# Fitting a Two-Helix Minibinder to a Streptomyces Recombinase

A surface rich in alanine and glycine gives a binder little to hold. The side chains are tiny or absent, and much of the available polar chemistry belongs to the backbone. That is the problem posed by this site, where such residues lie among scattered larger ones in the helices and loops of a resolvase/invertase-type recombinase catalytic domain-containing protein from an unclassified Streptomyces.

The target sequence, possibly a single domain of that protein: MSLQRRSTLQRPDGLEALRYEHIAAITASVAGSGRLVRLAPYVLASTGEERRADLALITRHVIAAGMEVTSVSFADTGQPLPIRERSGWRAACQHAKQGFAHGIVAIARPAITTDPREYEAVLTDLFTHRLFLVFLPTEDDSGW

The starting minibinder, 67 residues long: NLSPQQQERKEVVKELNKFLKANKKELKKAQKELKTAKGKDARALRRAINFYKFIIALIKIQIKGAQ

The predicted pose of the binder on its target:
């Protein structure tokens, strides 16, 4: 039996349900047009070594799923700034909005933001431009 | 004969099915190995299983949309 059953628009996890719906809709639309999904990797890292490791992990997952990565990857390194102040994130979003990617992939939600209001704004902006956001699995969660 | 768009869609499905088959095979292998694994080996296999499940789910969504 499912652990949670609620109306779709009333759940505390409404943003995650909407994110999953966009992943499904956009990936299906891209494949229906005869193209492979292409993702822009985004990394938030404290060091250059962590950035490289996270990018490699992201790339491995994307390729294994039969998707493509953009030729340019995006990152913010050092102390994390609020998301609106991150040049790497802004560049990733602009690249995807210009049509070079169908979505953005990151390690996990904290790589984007831990602030629920910032997260909602990020998702709303991406959805408005028909872009999705996907995360990698964890030991306890198959992700996406 | 298929139109160019229909041919491109068929080629995407063909490639996605190759990825699907490969990942399903690895998932079954990892699940079998997990039955006798202990400690750090079991934890690594659980991570691998979640990896394959993630990949399979995304491939299936794409195949469904291309059909």
């Amino acid at each position: 039996m499912s652990l949670q059953r609620r109306s779709t628009l009333q759940r505390p996890d409404g943003l995650e349900a909407l994110r999953y719906e966009h992943i499904a809709a956009i990936t299906a639309s891209v494949a229906g047009s005869g193209r492979l999904v292409r993702l822009a990797p985004y990394v938030l890292a404290s060091t250059g070594e962590e950035r490289r490791a996270d990018l490699a992990l992201i790339t491995r997952h994307v390729i294994a799923a039969g998707m493509e990565v953009t030729s340019v990857s995006f990152a913010d390194t050092g102390q994390p700034l609020p998301i609106r102040e991150r040049s790497g994130w802004r560049a990733a979003c602009q690249h995807a909005k210009q049509g070079f990617a169908h979505g953005i992939v990151a390690i996990a939600r904290p790589a984007i933001t831990t602030d629920p209001r910032e997260y909602e704004a990020v998702l709303t902006d991406l959805f408005t431009h028909r872009l999705f956001l996907v995360f990698l699995p964890t030991e306890d969660d198959s992700g996406w | 004969n298929l139109s160019p768009q229909q041919q491109e869609r068929k080629e995407v499905v063909k490639e996605l099915n190759k990825f699907l088959k490969a990942n399903k095979k690895e998932l079954k292998k990892a699940q079998k190995e997990l039955k006798t694994a202990k400690g750090k080996d079991a934890r690594a296999l659980r991570r691998a299983i979640n990896f394959y499940k993630f990949i399979i789910a995304l491939i299936k969504i794409q195949i469904k949309g291309a059909q």

The binder meets the target with two helices. In the ranked series below, each mutant is made from the best design so far, the incumbent, and compared with it. All structures and outcomes are computational predictions, and none has been confirmed by experiment. Substitutions always refer to the binder, and target residues are identified as such.

## 1. I59T

Replacing isoleucine with threonine in helix 2 is predicted to be deleterious. The binder's I59 only grazes target A65, and the mutant cannot be placed reliably on the target, so its new contacts are unknown. A smaller, more polar side chain may weaken the edge of a nonpolar patch, or the helix itself. The starting design remains the incumbent.

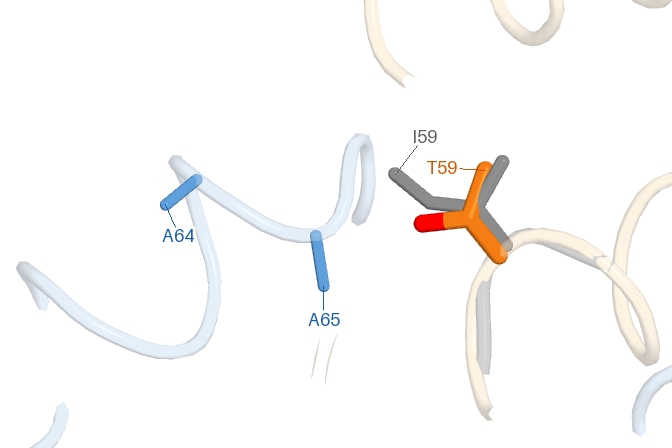
I59T near target A64 and A65, overlaid on the earlier design's pose, with the old side chain in gray, the new one in orange and target residues in blue. Dashes in these pictures mark polar contacts in a single prediction; only those that persist from model to model count as bonds in the text.

## 2. E15I

With E15I, in helix 1, predicted affinity rises sharply. The glutamate hardly reaches target L36, whereas isoleucine settles against this loop residue. Leucine offers nothing to a carboxylate, so the gain plausibly comes from giving it a hydrocarbon partner and shielding both from water. This mutant becomes the incumbent.

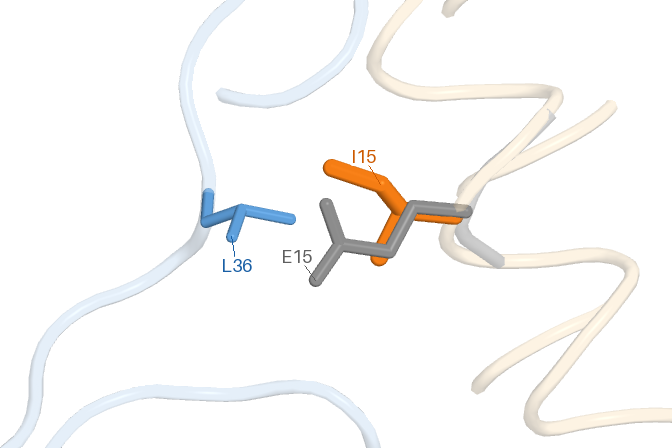
E15I beside target L36.

## 3. R9Y, I15Y and I55M

The mutant combining R9Y, I15Y and I55M is predicted to bind far more weakly. In the incumbent, R9 lies against target G32, I15 against target L36 and I55 against target A65. No dependable arrangement emerges for the mutant. Aromatic rings and a longer methionine could crowd these close contacts, but the loss cannot be assigned to any one substitution. None is kept.

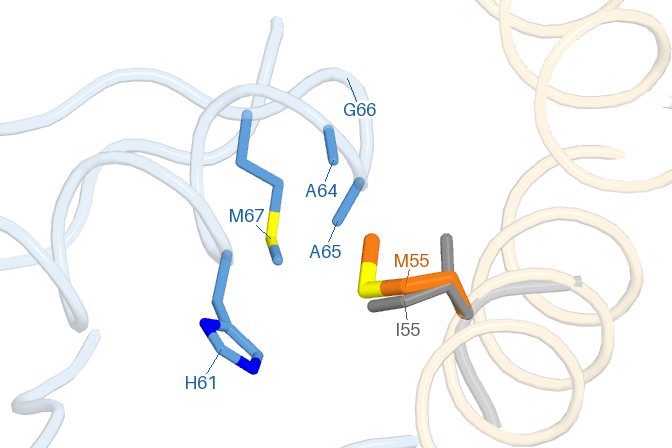
I55M overlaid on the earlier design's pose, with target H61, A64, A65, G66 and M67.

## 4. F19H

F19H, in helix 1, brings a predicted gain and is carried forward. Both rings rest against target G66, so the contacts alone do not explain the difference. Histidine is smaller and more polar than phenylalanine, which may suit the exposed backbone around a glycine.

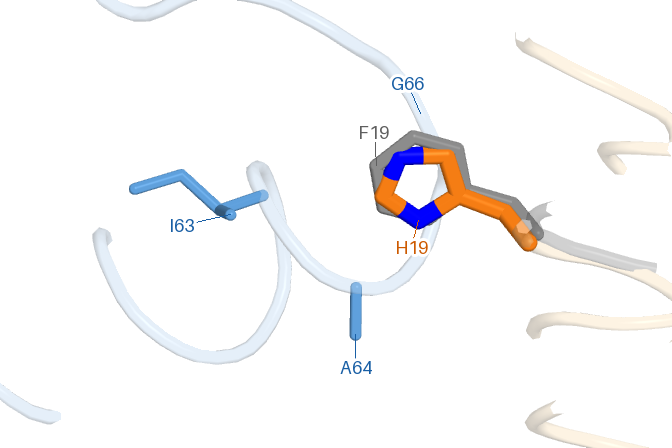
F19H with target I63, A64 and G66.

## 5. G65M

Predicted affinity falls steeply with G65M, near the end of helix 2. The binder's glycine skims target A28, A31 and G32, and with methionine there the complex has no well-defined geometry. Glycine lets helices approach very closely, and there may simply be no room for a long side chain. The incumbent stands.

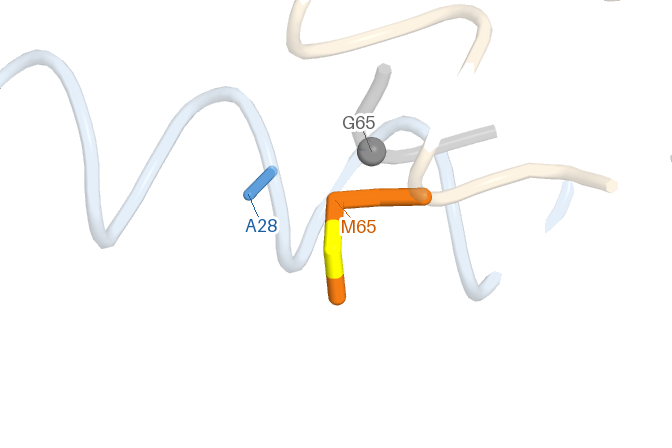
G65M next to target A28.

## 6. G65E

G65E produces a large predicted loss and is set aside. The glycine's light contact with target A28, A31 and G32 again gives way to an uncertain placement. Glutamate adds charge as well as bulk, and these small target residues seem ill suited to either.

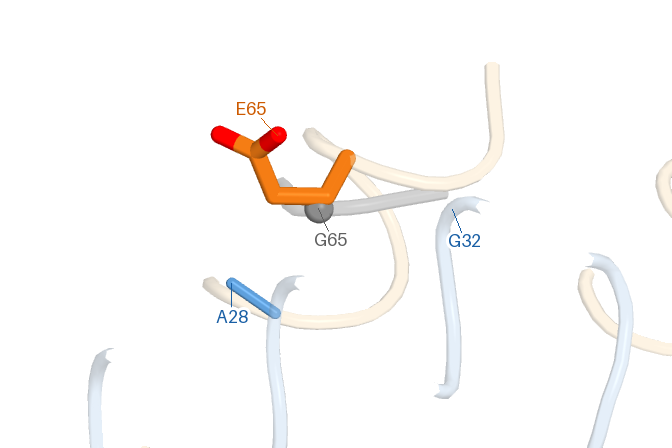
G65E with target A28 and G32.

## 7. E8R, N50I and F51M

Together, E8R, N50I and F51M are predicted to be beneficial. In helix 1, position 8 stays against target G34 despite its reversed charge. In helix 2, N50 hydrogen-bonds to the backbone of target T138 and contacts target D141, while I50 instead lies along the target's P137, T138 and E139.

M51 keeps the phenylalanine's contact with target H61 but gives up target A64 and P137, and the binder's I55 now reaches that alanine. Better nonpolar coverage of the loop is a possible explanation, although no substitution is tested alone. All three enter the incumbent.

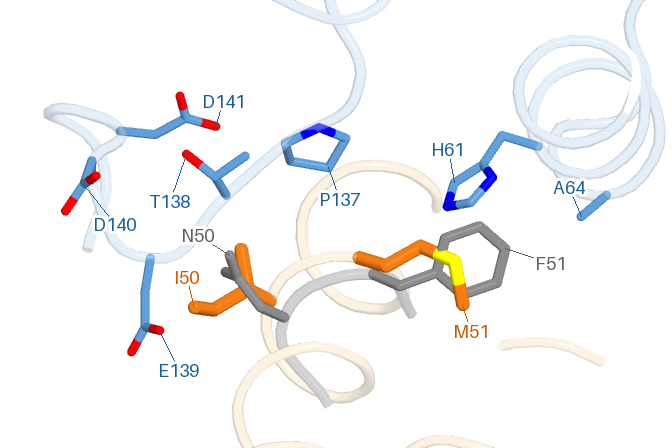
N50I and F51M with target H61, A64 and the loop from P137 to D141.

## 8. G65D

The G65D mutant is predicted to bind much more weakly. The incumbent's glycine sits just within reach of target A28 and G32, and the aspartate version finds no trustworthy fit. Aspartate is shorter than glutamate or methionine, which suggests that even a modest side chain is too much here, perhaps especially a charged one. Glycine stays.

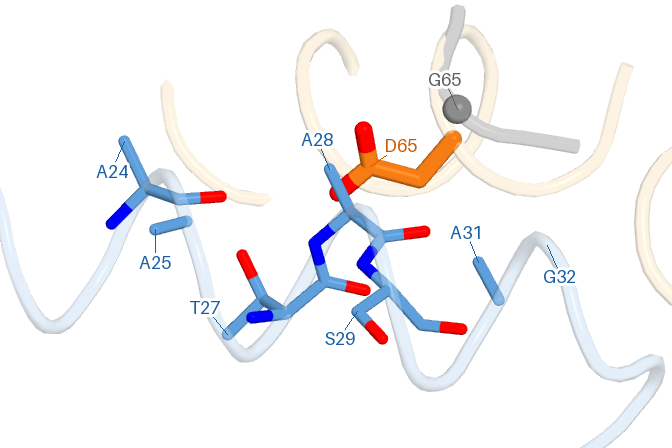
G65D overlaid on the earlier design's pose, with target residues including A28, A31 and G32.

## 9. I50V

Trimming the side chain with I50V is predicted to be neutral. Valine meets the same target residues as isoleucine, P137, T138 and E139, so the extra carbon appears dispensable. Either branched nonpolar residue serves on this loop, and the incumbent keeps I50.

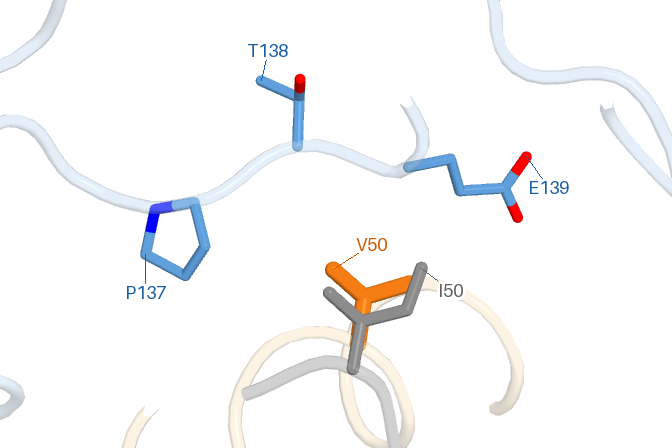
I50V beside target P137, T138 and E139.

## 10. N23V

N23V, in helix 1, is predicted to be strongly deleterious. The asparagine forms a hydrogen bond to the backbone of target A64, while valine merely brushes that residue. Carbonyls near the end of a helix often lack a partner, and an amide side chain can supply one. Valine cannot, which probably accounts for the loss, and N23 is retained.

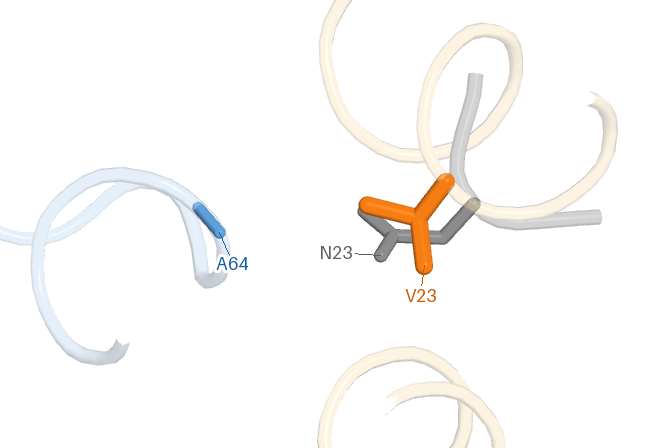
N23V next to target A64.

## 11. Q62W

A large predicted loss follows Q62W, in helix 2. The glutamine fits against target T27 and A31, but the tryptophan mutant's position on the target is unresolved. A broad, rigid indole may not fit where a slender, flexible side chain does. The incumbent is unchanged.

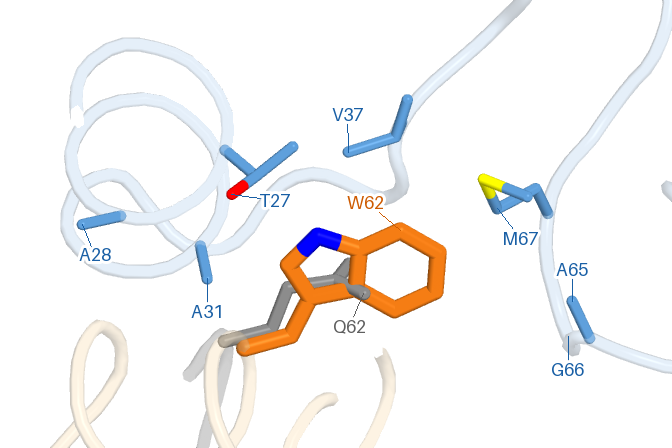
Q62W among target residues including T27, A31, V37 and M67.

## 12. R9H

With R9H, predicted affinity falls a long way. Locally little seems amiss, since histidine keeps the arginine's contact with target G32 and adds target G34. Over on helix 2, however, I50 loses target P137, F54 loses target V134 and Q62 loses target A31. The substitution may shift the whole binder, trading distant packing for a nearby contact. R9 stays.

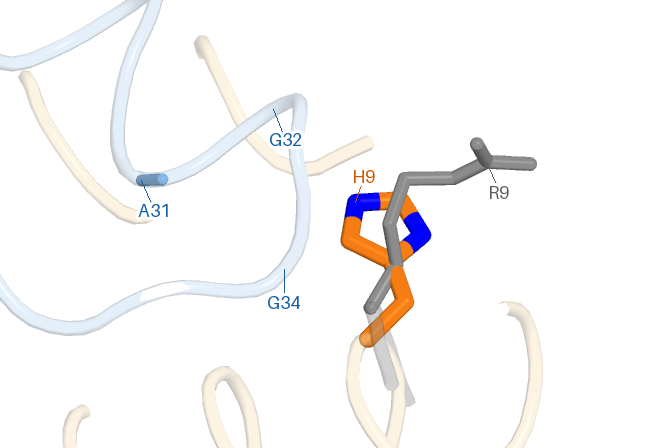
R9H with target A31, G32 and G34.

## 13. H19L

H19L leaves predicted affinity about where it is. Histidine's firmer contact with target G66 becomes a light touch on target I63, A64 and G66. Elsewhere, L58 gains target A65 and I61 gains target T27 and A28, while I15 parts from target L36 and Q62 from target A31.

These changes may cancel out. Since leucine matches histidine, the earlier advantage over phenylalanine could owe more to size than to polarity. The incumbent retains H19.

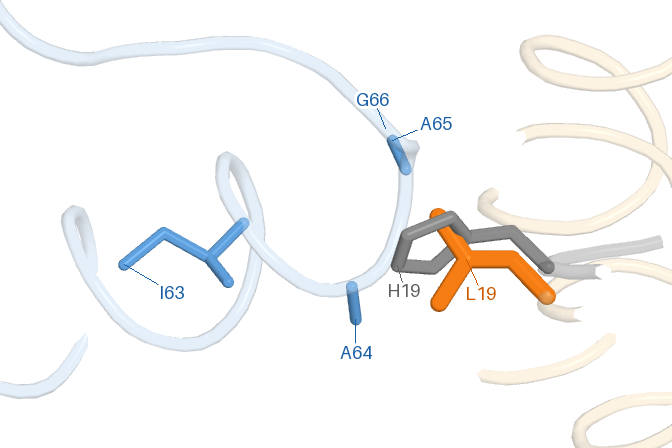
H19L beside target I63, A64, A65 and G66.

## 14. N23T

The N23T mutant is predicted to bind far more weakly and is dropped. Like valine, threonine makes only glancing contact with target A64 and lacks the hydrogen bond to its backbone. Polarity alone is apparently not enough: the hydroxyl may fall short of where the amide reaches. Both replacements also branch at the beta carbon, which could make them awkward at this point in the helix.

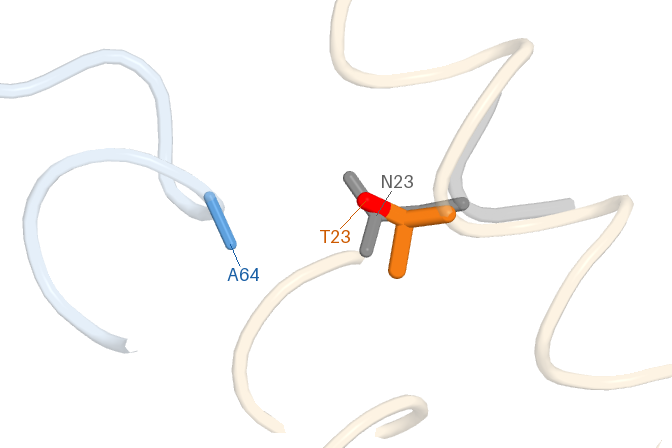
N23T next to target A64.

## 15. G65A

Adding a methyl group through G65A gives a predicted loss, though a milder one than the larger residues cause. Where glycine skims target A28 and G32, alanine presses against target A28. The binder's I61 also moves from target A24 to A28, suggesting that even a methyl nudges the helix out of its preferred position. G65 is kept.

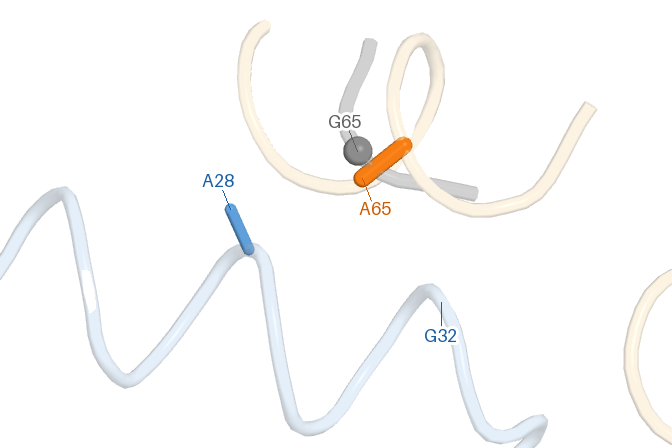
G65A with target A28 and G32.

## 16. R47G

R47G, in helix 2, is predicted to be deleterious. The arginine has only marginal contact with target E139, and glycine makes no consistent contact at all. The cost may reflect lost attraction to an acidic loop, or glycine's tendency to loosen the middle of a helix. The incumbent keeps its arginine.

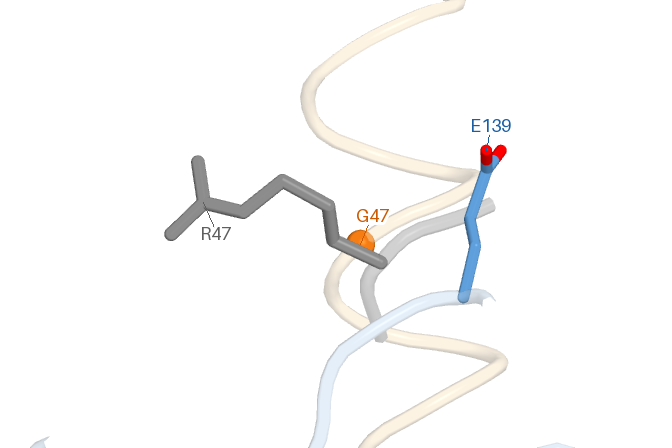
R47G near target E139.

## 17. M51I

The M51I mutant is predicted to bind more tightly. Methionine contacts target H61, and isoleucine holds on to it while also engaging target P137. A compact, branched side chain may fill the space between the target's helix and loop better than a flexible, linear one. This mutant takes over as the incumbent.

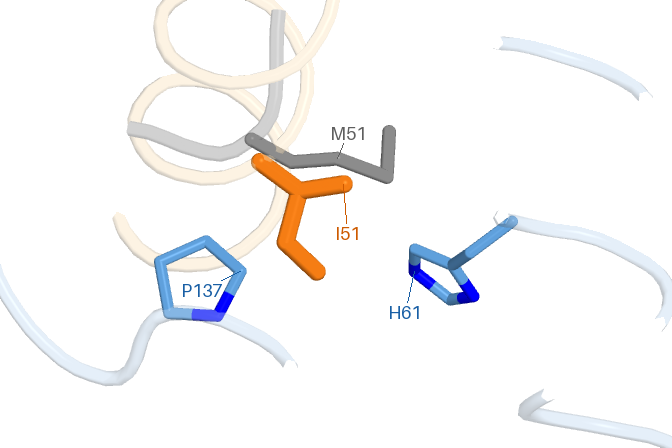
M51I with target H61 and P137.

## 18. Q5D, F54L and I61F

Predicted affinity falls sharply when Q5D, F54L and I61F are combined. The faint contact of Q5 with target G32 and S33 disappears. F54 spans target V134, P137 and W144, whereas leucine reaches only the proline. At position 61, phenylalanine keeps target A24 but loses target W144.

The binder's Q62 gains a hydrogen bond to the backbone of target A65, yet V12 separates from target A31, I50 from target P137 and I51 from target H61. Poorer packing around the tryptophan is a plausible cause, but the substitutions cannot be judged separately. None is carried forward.

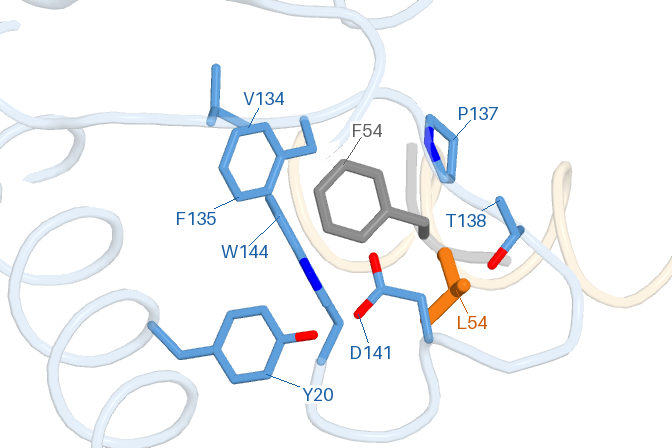
F54L among target residues including Y20, V134, P137 and W144.

## The best design

Mutant 17 is the best of the series and is predicted to bind far more tightly than the start. It carries E8R, E15I, F19H, N50I and F51I, the last by way of methionine.

Its sequence: NLSPQQQRRKEVVKILNKHLKANKKELKKAQKELKTAKGKDARALRRAIIIYKFIIALIKIQIKGAQ

Its interface is modelled with confidence. In this complex, H19 hydrogen-bonds to the backbone of target I63, next to the bond between N23 and the backbone of target A64.

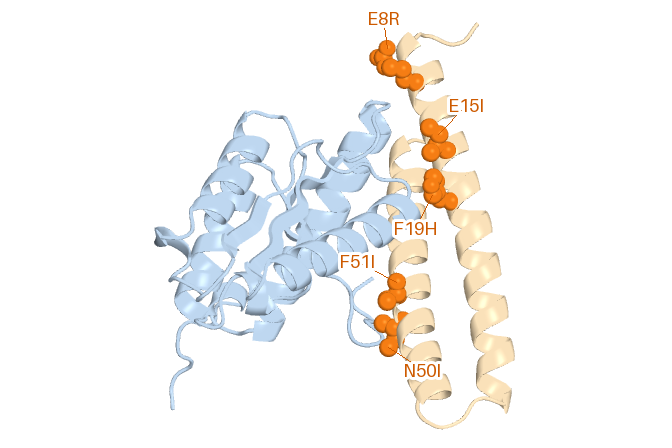
The whole final complex, with the target in pale blue, the binder in pale orange and the side chains that differ from the start as orange spheres.

## What this target wants from a binder

The predictions favor compact nonpolar side chains against the target's hydrophobic residues. The clearest cases are isoleucine at binder position 15, facing target L36, and at position 51, between target H61 and P137. Position 50 takes isoleucine or valine about equally well. The binder's F54, A57 and I61 gather around target W144, while V12, I55 and L58 extend the nonpolar face, although their individual contributions are not isolated.

Among polar residues, the predictions favor asparagine at position 23, where it can bond to the backbone of target A64, along with arginine at 9 and 47 and glutamine at 62. Position 19 accepts histidine or leucine, with histidine preferred to phenylalanine.

Above all, the predictions favor leaving room where the binder approaches the target's alanine-rich helix. Position 65 does best as glycine, with even alanine carrying a cost. Other choices to avoid are tryptophan at 62, histidine at 9, valine or threonine at 23, threonine at 59 and glycine at 47.